Student: What is the target, and where does the nanobody sit?

Tutor: It is a glycosyltransferase from an unclassified Microcoleus, possibly just one domain. The site comprises a short strand and nearby helices. All structures and binding outcomes here are predictions, with no experimental measurements behind them.

Student: The target sequence is: MKEEQLQKVALTITHAGMNTTLESLSYGVPLVAIPVANDQPGIAARIAYTGVGEVVSLKELSVAKLRSTIETVLTQDSYKQRAIQMQGGSSSLMSLP

The starting nanobody is: QVQLVESGGGLVQAGDSLRLSCAASGLTSSILSMGWFRQAPGREREFVASIRWSDGKTYGTDSVKGRFAISRDNAKNTMYLQMNSLKPEDTAVYYCAARGLSGDYYVKEYWGQGTQVTVSS

Predicted structure:
């Protein structure tokens, strides 16, 4: 994703890969994570714990669930505020218990 | 290419009504919501009202409730703001905004250029 395109983005929907997660946070963009495999469930859990986004499991995934989760992240200011706080400190996500 | 075009602004007297329109074109994904924001000189842009596109549920800031009504024409991808009982403090540039899925993994925000509403006493 080019930097100009991320500046117009309100929310990233991702499988919670580390690179995509850190890139979104570097622009203060909150996330909705849909973990599938590998390290994704761990990264998704940290996304939820730090308050920079929400998680939708594959088991719960539906159009309705995804839309409601997206609306929650977009309407509650805390997600954006937390993503902005993480913008200059990507190591803070990695250092949380 | 996404465009939001506002219309309906102008100069009116206190107590008058205006109806703003915002037409959305070029959205390749479904619109999730549309809304109105306003910015008065020397102030930060503030939320006025929004409408959820799937079911038409509306939201509005307390200072305009009872006076402003947001509505939509889903078939035309057009949103309206009916502004009644206008007051000088409603004077601002009114911006249309939309949030939509951008074919990839993103929700993007789109903004119009704004339309001036001036309410004289």
């Amino acid at each position: 994703m080019k930097e100009e395109q991320l500046q117009k983005v309100a929310l990233t929907i991702t499988h919670a890969g580390m690179n995509t997660t850190l890139e979104s946070l570097s622009y203060g963009v909150p996330l909705v994570a849909i973990p599938v495999a590998n390290d994704q469930p761990g990264i998704a859990a940290r996304i939820a714990y730090t308050g920079v986004g929400e998680v939708v499991s594959l088991k719960e995934l539906s159009v309705a669930k995804l839309r409601s989760t997206i609306e929650t992240v977009l309407t509650q200011d805390s997600y954006k505020q937390r993503a902005i706080q993480m913008q200059g400190g990507s190591s803070s996500l990695m250092s949380l218990p | 290419q996404v465009q939001l075009v506002e219309s309906g602004g102008g100069l009116v007297q206190a107590g008058d009504s205006l109806r703003l329109s915002c037409a959305a074109s070029g959205l390749t994904s479904s619109i999730l919501s549309m809304g109105w924001f306003r910015q008065a000189p020397g102030r930060e842009r503030e939320f006025v009202a929004s409408i959820r596109w799937s079911d038409g549920k509306t939201y509005g800031t307390d200072s305009v409730k009872g006076r402003f009504a947001i509505s939509r024409d889903n078939a035309k991808n057009t949103m309206y703001l009916q502004m009644n009982s206008l007051k000088p403090e409603d004077t601002a540039v009114y911006y249309c905004a939309a949030r939509g899925l951008s074919g990839d993994y993103y929700v993007k925000e789109y903004w119009g250029q704004g339309t001036q509403v001036t309410v004289s006493s």

Numbering runs sequentially along each chain, without an antibody scheme. In the binder's CDR3, D104 has no steady contact, while Y105 lies against target I13 and V107 against target L11, both making backbone hydrogen bonds. Does D104Y+Y105N+V107A strengthen the hold?

Tutor: Yes, predicted binding strengthens greatly, and this becomes the parent sequence. The backbone bonds survive, Y104 grazes target I13, and A107 rests on target L74. Binder L32 gains target E71 and L74, and binder S33 also reaches L74, though binder R52 loses its salt bridge to E71. The smaller alanine may let CDR1 settle against the helix, but no edit is isolated.

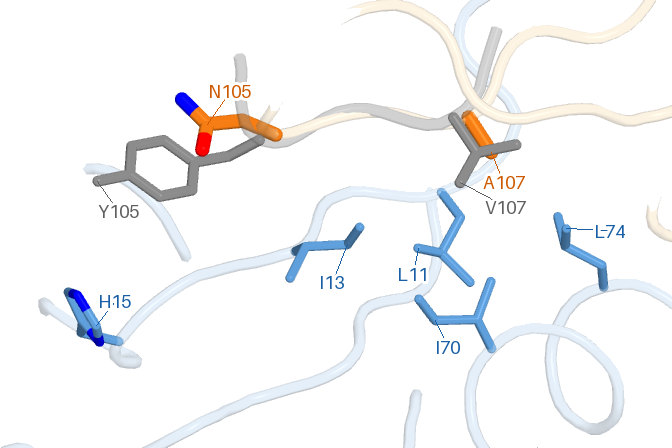
V107A+Y105N near target L11, I13 and L74, with old side chains gray, new ones orange and target residues blue. Each close-up shows one of several predicted models, with close polar atoms joined by dashes; the description keeps to bonds found in a majority of the models.

Student: A107 pairs with the backbone of target A10 and L11, and E109 with that of target K8. In which direction does A107P+E109N push binding?

Tutor: Sharply downward in the prediction, with no reliable placement. Proline lacks an amide hydrogen, so it probably disrupts the strand pairing.

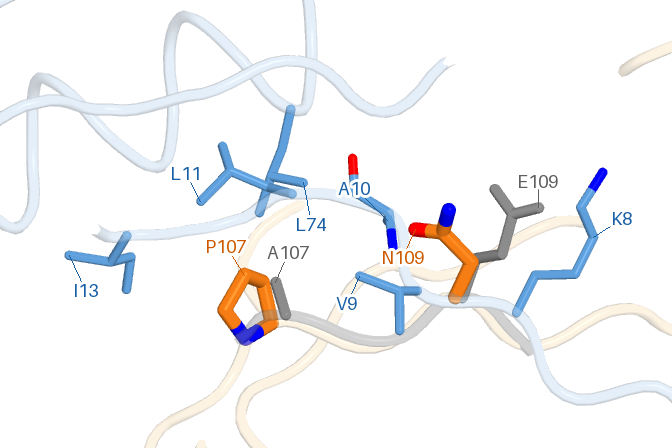
A107P+E109N overlaid on the parent's pose, near target K8, A10 and L11.

Student: S50 hydrogen-bonds to target T75, Y59 contacts target T75 and Q76, and K108 skims target Q7 through A10. Should I worry that S50Y+Y59S+K108F might wreck binding?

Tutor: Yes, binding is predicted to worsen greatly, and the pose is uncertain. Tyrosine may crowd position 50, while Y59S removes a contacting ring.

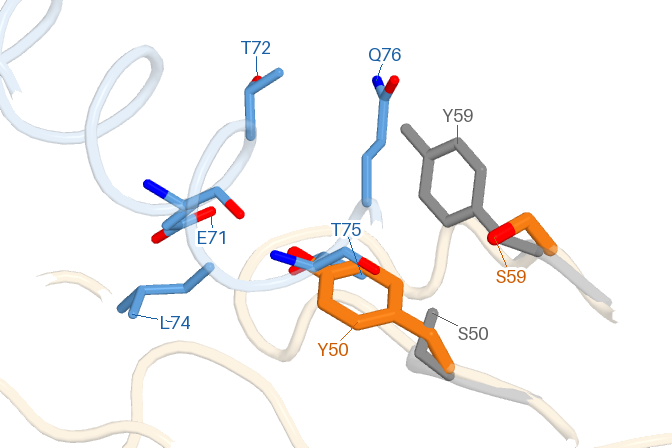
Y59S+S50Y overlaid on the parent's pose, near target T75 and Q76.

Student: Y106 leans on target V9 and T12, and K108 brushes the same stretch. Weaker or stronger with Y106P+K108E?

Tutor: Much weaker, as modelled. The binder sits differently, and neither new residue keeps a steady contact. Proline probably both sacrifices the ring's packing and distorts the strand.

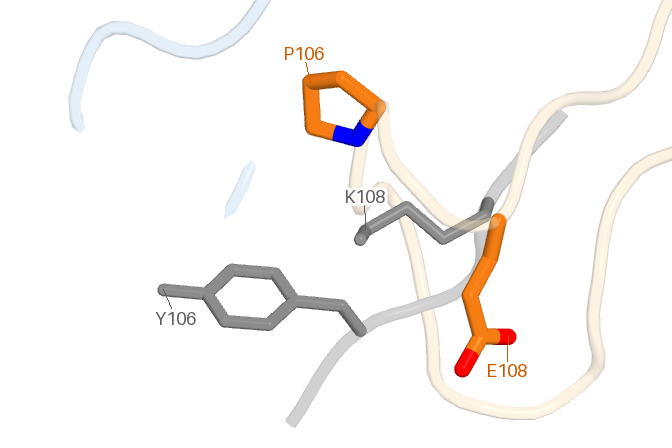
Y106P+K108E with the parent overlaid on the candidate's pose, and no target residue near enough to draw.

Student: Y59 hydrogen-bonds to target Q76, and N105 pairs with the backbone of target I13. Does Y59Q+N105R leave binding intact?

Tutor: No, it badly impairs predicted binding. R105 keeps the backbone bond, but Q59 has no steady partner, and binder L32 and S33 lose their packing on target L74. The tyrosine may help brace the binder against the helix.

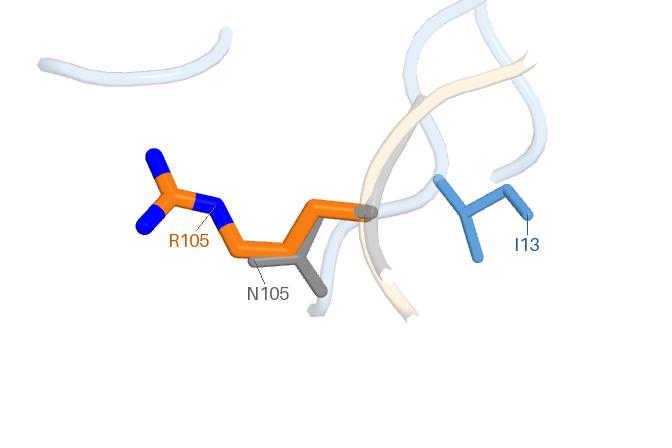
N105R beside target I13.

Student: S50 and Y59 both touch target T75, and Y106 covers target V9 and T12. Does S50R+Y59F+Y106R tighten the hold?

Tutor: No, computed binding gets far weaker, without a dependable pose. Two long, charged arginines may fit poorly where a small serine and an aromatic ring sit.

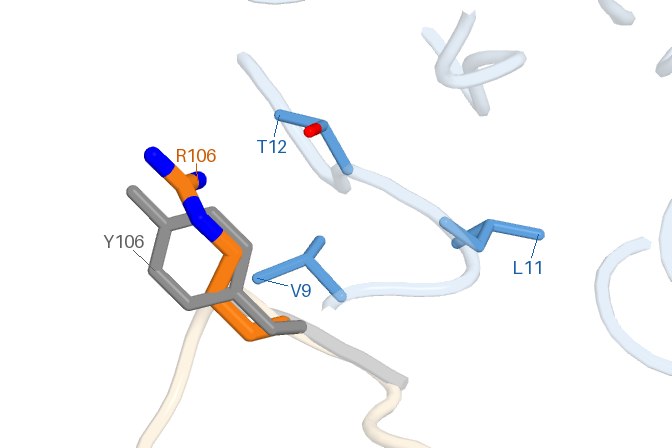
Y106R near target V9, L11 and T12.

Student: Back to the backbone pairing with target K8, A10 and L11: which way does A107L+E109D move binding?

Tutor: Steeply downward, by prediction, and the placement is unresolved. Leucine may be too bulky beside target L74, though the aspartate could also contribute.

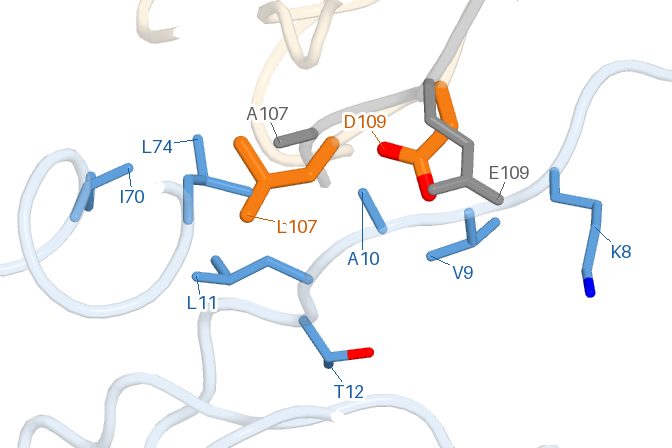
A107L+E109D overlaid on the parent's pose, near target K8, L11 and L74.

Student: L32 rests on target E71 and L74, S54 hydrogen-bonds to that E71, and E109 pairs with target K8. Should L32I+S54D+E109Q worry me?

Tutor: Yes, binding is expected to fall a long way, and no trustworthy pose emerges. Aspartate could repel the target glutamate that serine bonds to.

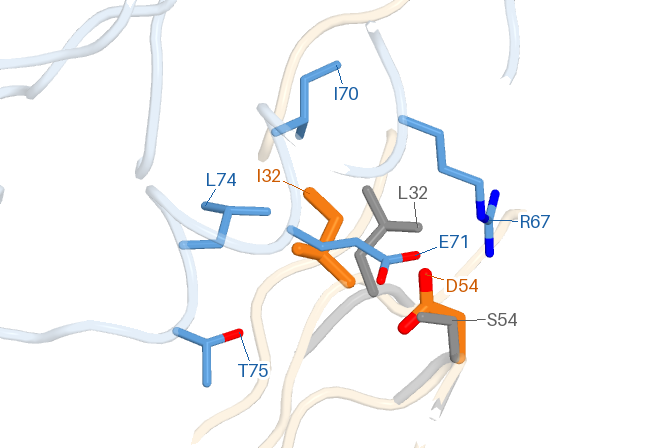
L32I+S54D overlaid on the parent's pose, near target E71 and L74.

Student: S50 bonds to the backbone of target T75, which I51 only grazes. Is the candidate with S50R+I51G weaker or stronger?

Tutor: Far weaker in the prediction. R50 keeps the bond and adds a salt bridge to target D77, but binder F47 loses its packing on D77, as does binder S33 on target T75. Arginine may displace its neighbours, or glycine may loosen CDR2.

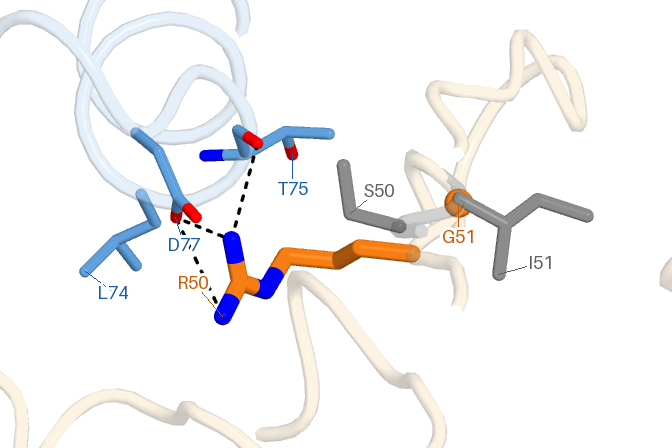
S50R+I51G near target L74, T75 and D77.

Student: Y106 lies on target V9 and T12, and A107 pairs with target A10 and L11. Does binding survive Y106R+A107P intact?

Tutor: No, modelled binding suffers severely, with no clear placement. Proline again probably interrupts the pairing, and the neighbouring ring is gone too.

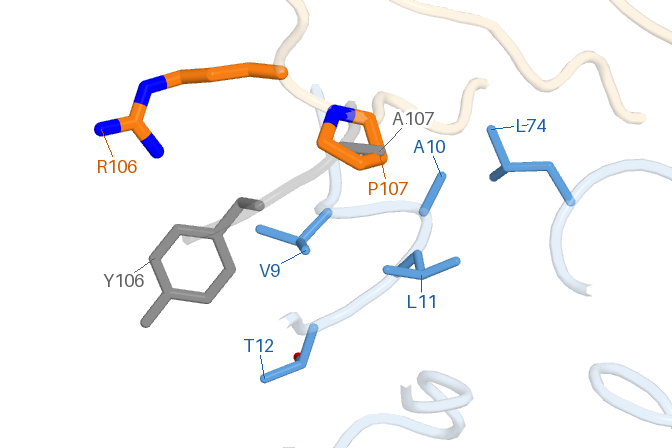
A107P+Y106R near target V9, A10, L11 and T12.

Student: I31 brushes target R67, S50 bonds to target T75, and L101 sits against target I70. Does I31M+S50W+L101I strengthen binding?

Tutor: No, it is predicted to weaken greatly, leaving the pose in doubt. Tryptophan is plausibly too large for the serine's place.

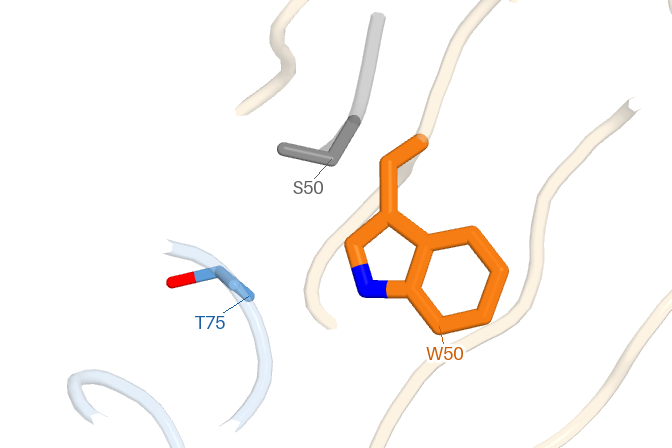
S50W beside target T75.

Student: R52 contacts target E71, T72 and T75, L101 meets target I70, and N105 pairs with target I13. Where does R52L+L101F+N105T push binding?

Tutor: Far downward, as computed, with no convincing pose. Leucine cannot replace arginine's hydrogen bond to target T72, and phenylalanine may crowd the helix, but the cause is unclear.

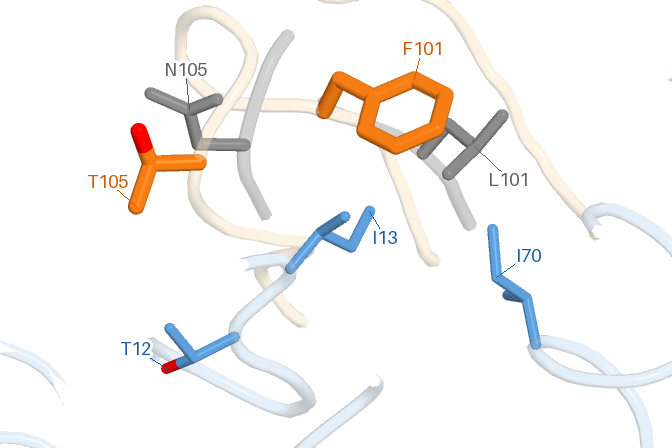
N105T+L101F near target T12, I13 and I70.

Student: L32 lies against target E71 and L74, and N105 bonds to target I13. I'm worried L32I+N105Y might wreck binding. Should I be?

Tutor: No, it is predicted to enhance binding, and this becomes the parent sequence. Both positions keep their contacts, and binder A107 gains packing on target L11. Binder S33 loses its packing on target L74 and a hydrogen bond to target T75, and binder R52 loses its bond to target T72. The strand may seat more snugly, though the contacts don't clearly explain the gain.

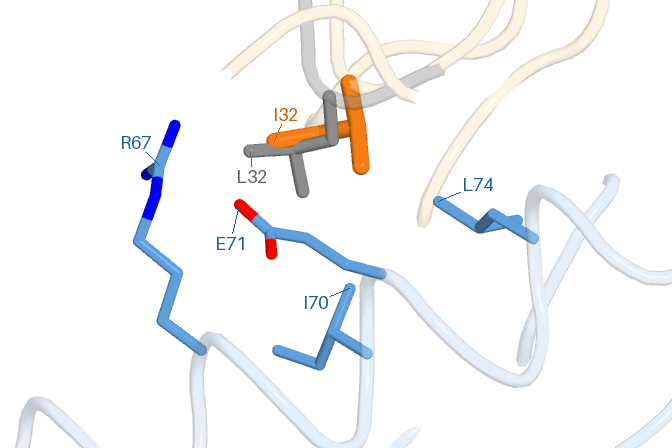
L32I near target I70, E71 and L74.

Student: Now S33, S50 and Y105 bond to the target backbone at L74, T75 and I13, respectively. Weaker or stronger with S33E+S50N+Y105L?

Tutor: Much weaker, by prediction, and without a settled pose. Both serines give way to larger residues, and charged glutamate cannot donate a hydrogen bond, which may spoil the fit.

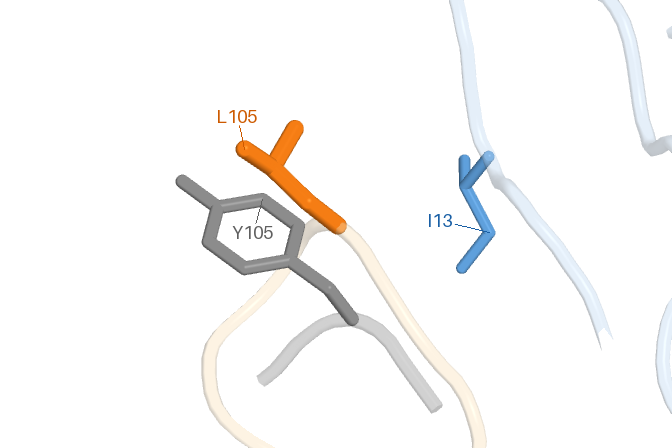
Y105L beside target I13.

Student: Taking just those serines, bonded to target L74 and T75, does S33M+S50H leave binding intact?

Tutor: No, predicted binding drops heavily. M33 touches both target residues and H50 touches T75, but the hydrogen bonds vanish, and binder F47 and Y59 lose their packing. The added bulk probably holds the surfaces apart.

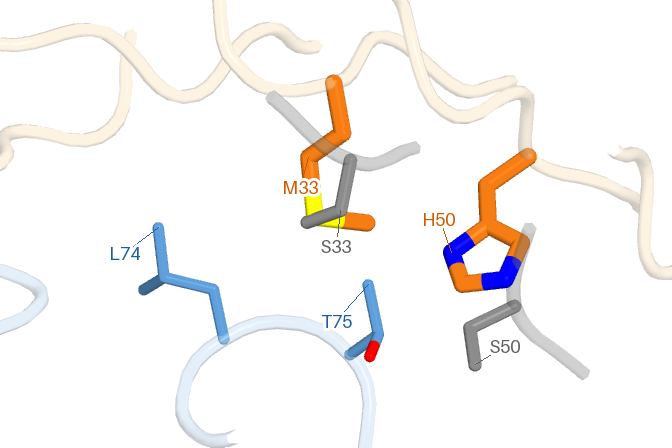
S33M+S50H near target L74 and T75.

Student: S50 bonds to target T75, and Y59 covers target T75 and Q76. R99 lies against target A10 and L74, bonding to the latter's backbone. Does S50T+Y59W+R99Y strengthen the hold?

Tutor: No, the modelled hold is far weaker, with no reliable pose. Tyrosine may not reproduce arginine's reach between strand and helix, and the other edits add bulk.

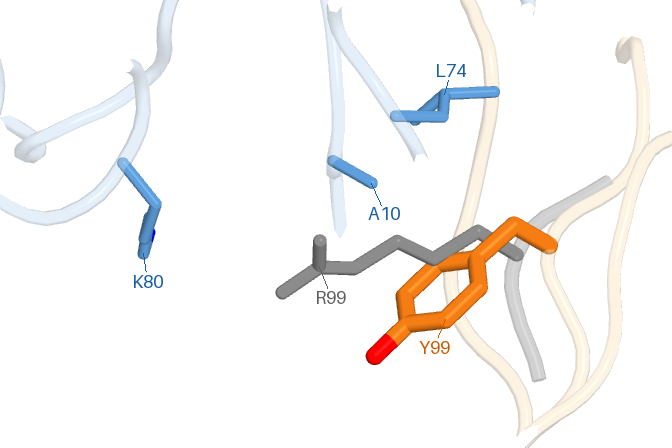
R99Y near target A10, L74 and K80.

Student: With R99 spanning target A10 and L74, and Y105 paired with target I13, in which direction does R99L+Y105F push binding?

Tutor: Strongly downward in the prediction, and the placement is uncertain. Y105F removes only a hydroxyl, so losing arginine's length and hydrogen bond seems the likelier cause.

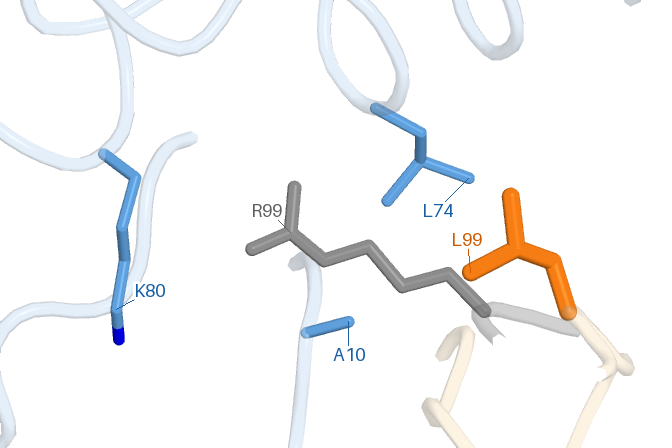
R99L near target A10, L74 and K80.

Student: Which candidate is best overall?

Tutor: The current parent sequence, predicted to bind far better than the start. It carries L32I+D104Y+V107A, with position 105 back to tyrosine: QVQLVESGGGLVQAGDSLRLSCAASGLTSSIISMGWFRQAPGREREFVASIRWSDGKTYGTDSVKGRFAISRDNAKNTMYLQMNSLKPEDTAVYYCAARGLSGYYYAKEYWGQGTQVTVSS

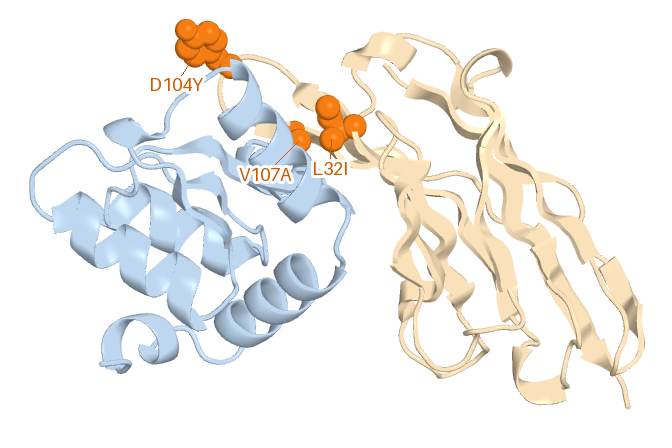
The whole final complex, target pale blue and binder pale orange, with side chains that differ from the start as orange spheres.

Student: So what does this target want from a binder?

Tutor: The predictions favor a CDR3 whose backbone, at Y105, A107 and E109, pairs with target I13, L11, A10 and K8. Alongside go a small residue at binder position 107, an aromatic Y106 over target V9 and T12, and a long R99 bridging strand and helix.

At the helix, they favor aliphatic binder I32 and L101 against target L74 and I70, with binder R52 and S54 at target E71. Small hydrogen-bonding serines at binder positions 33 and 50 meet the target backbone, while the rings of binder Y59 and F47 cover target T75 through D77.

They disfavor proline in the pairing strand, bulk at binder positions 33, 50 or 107, an acid facing target E71, and replacing binder Y59, R99 or Y106. Every candidate combines edits, so each single-position preference remains an inference.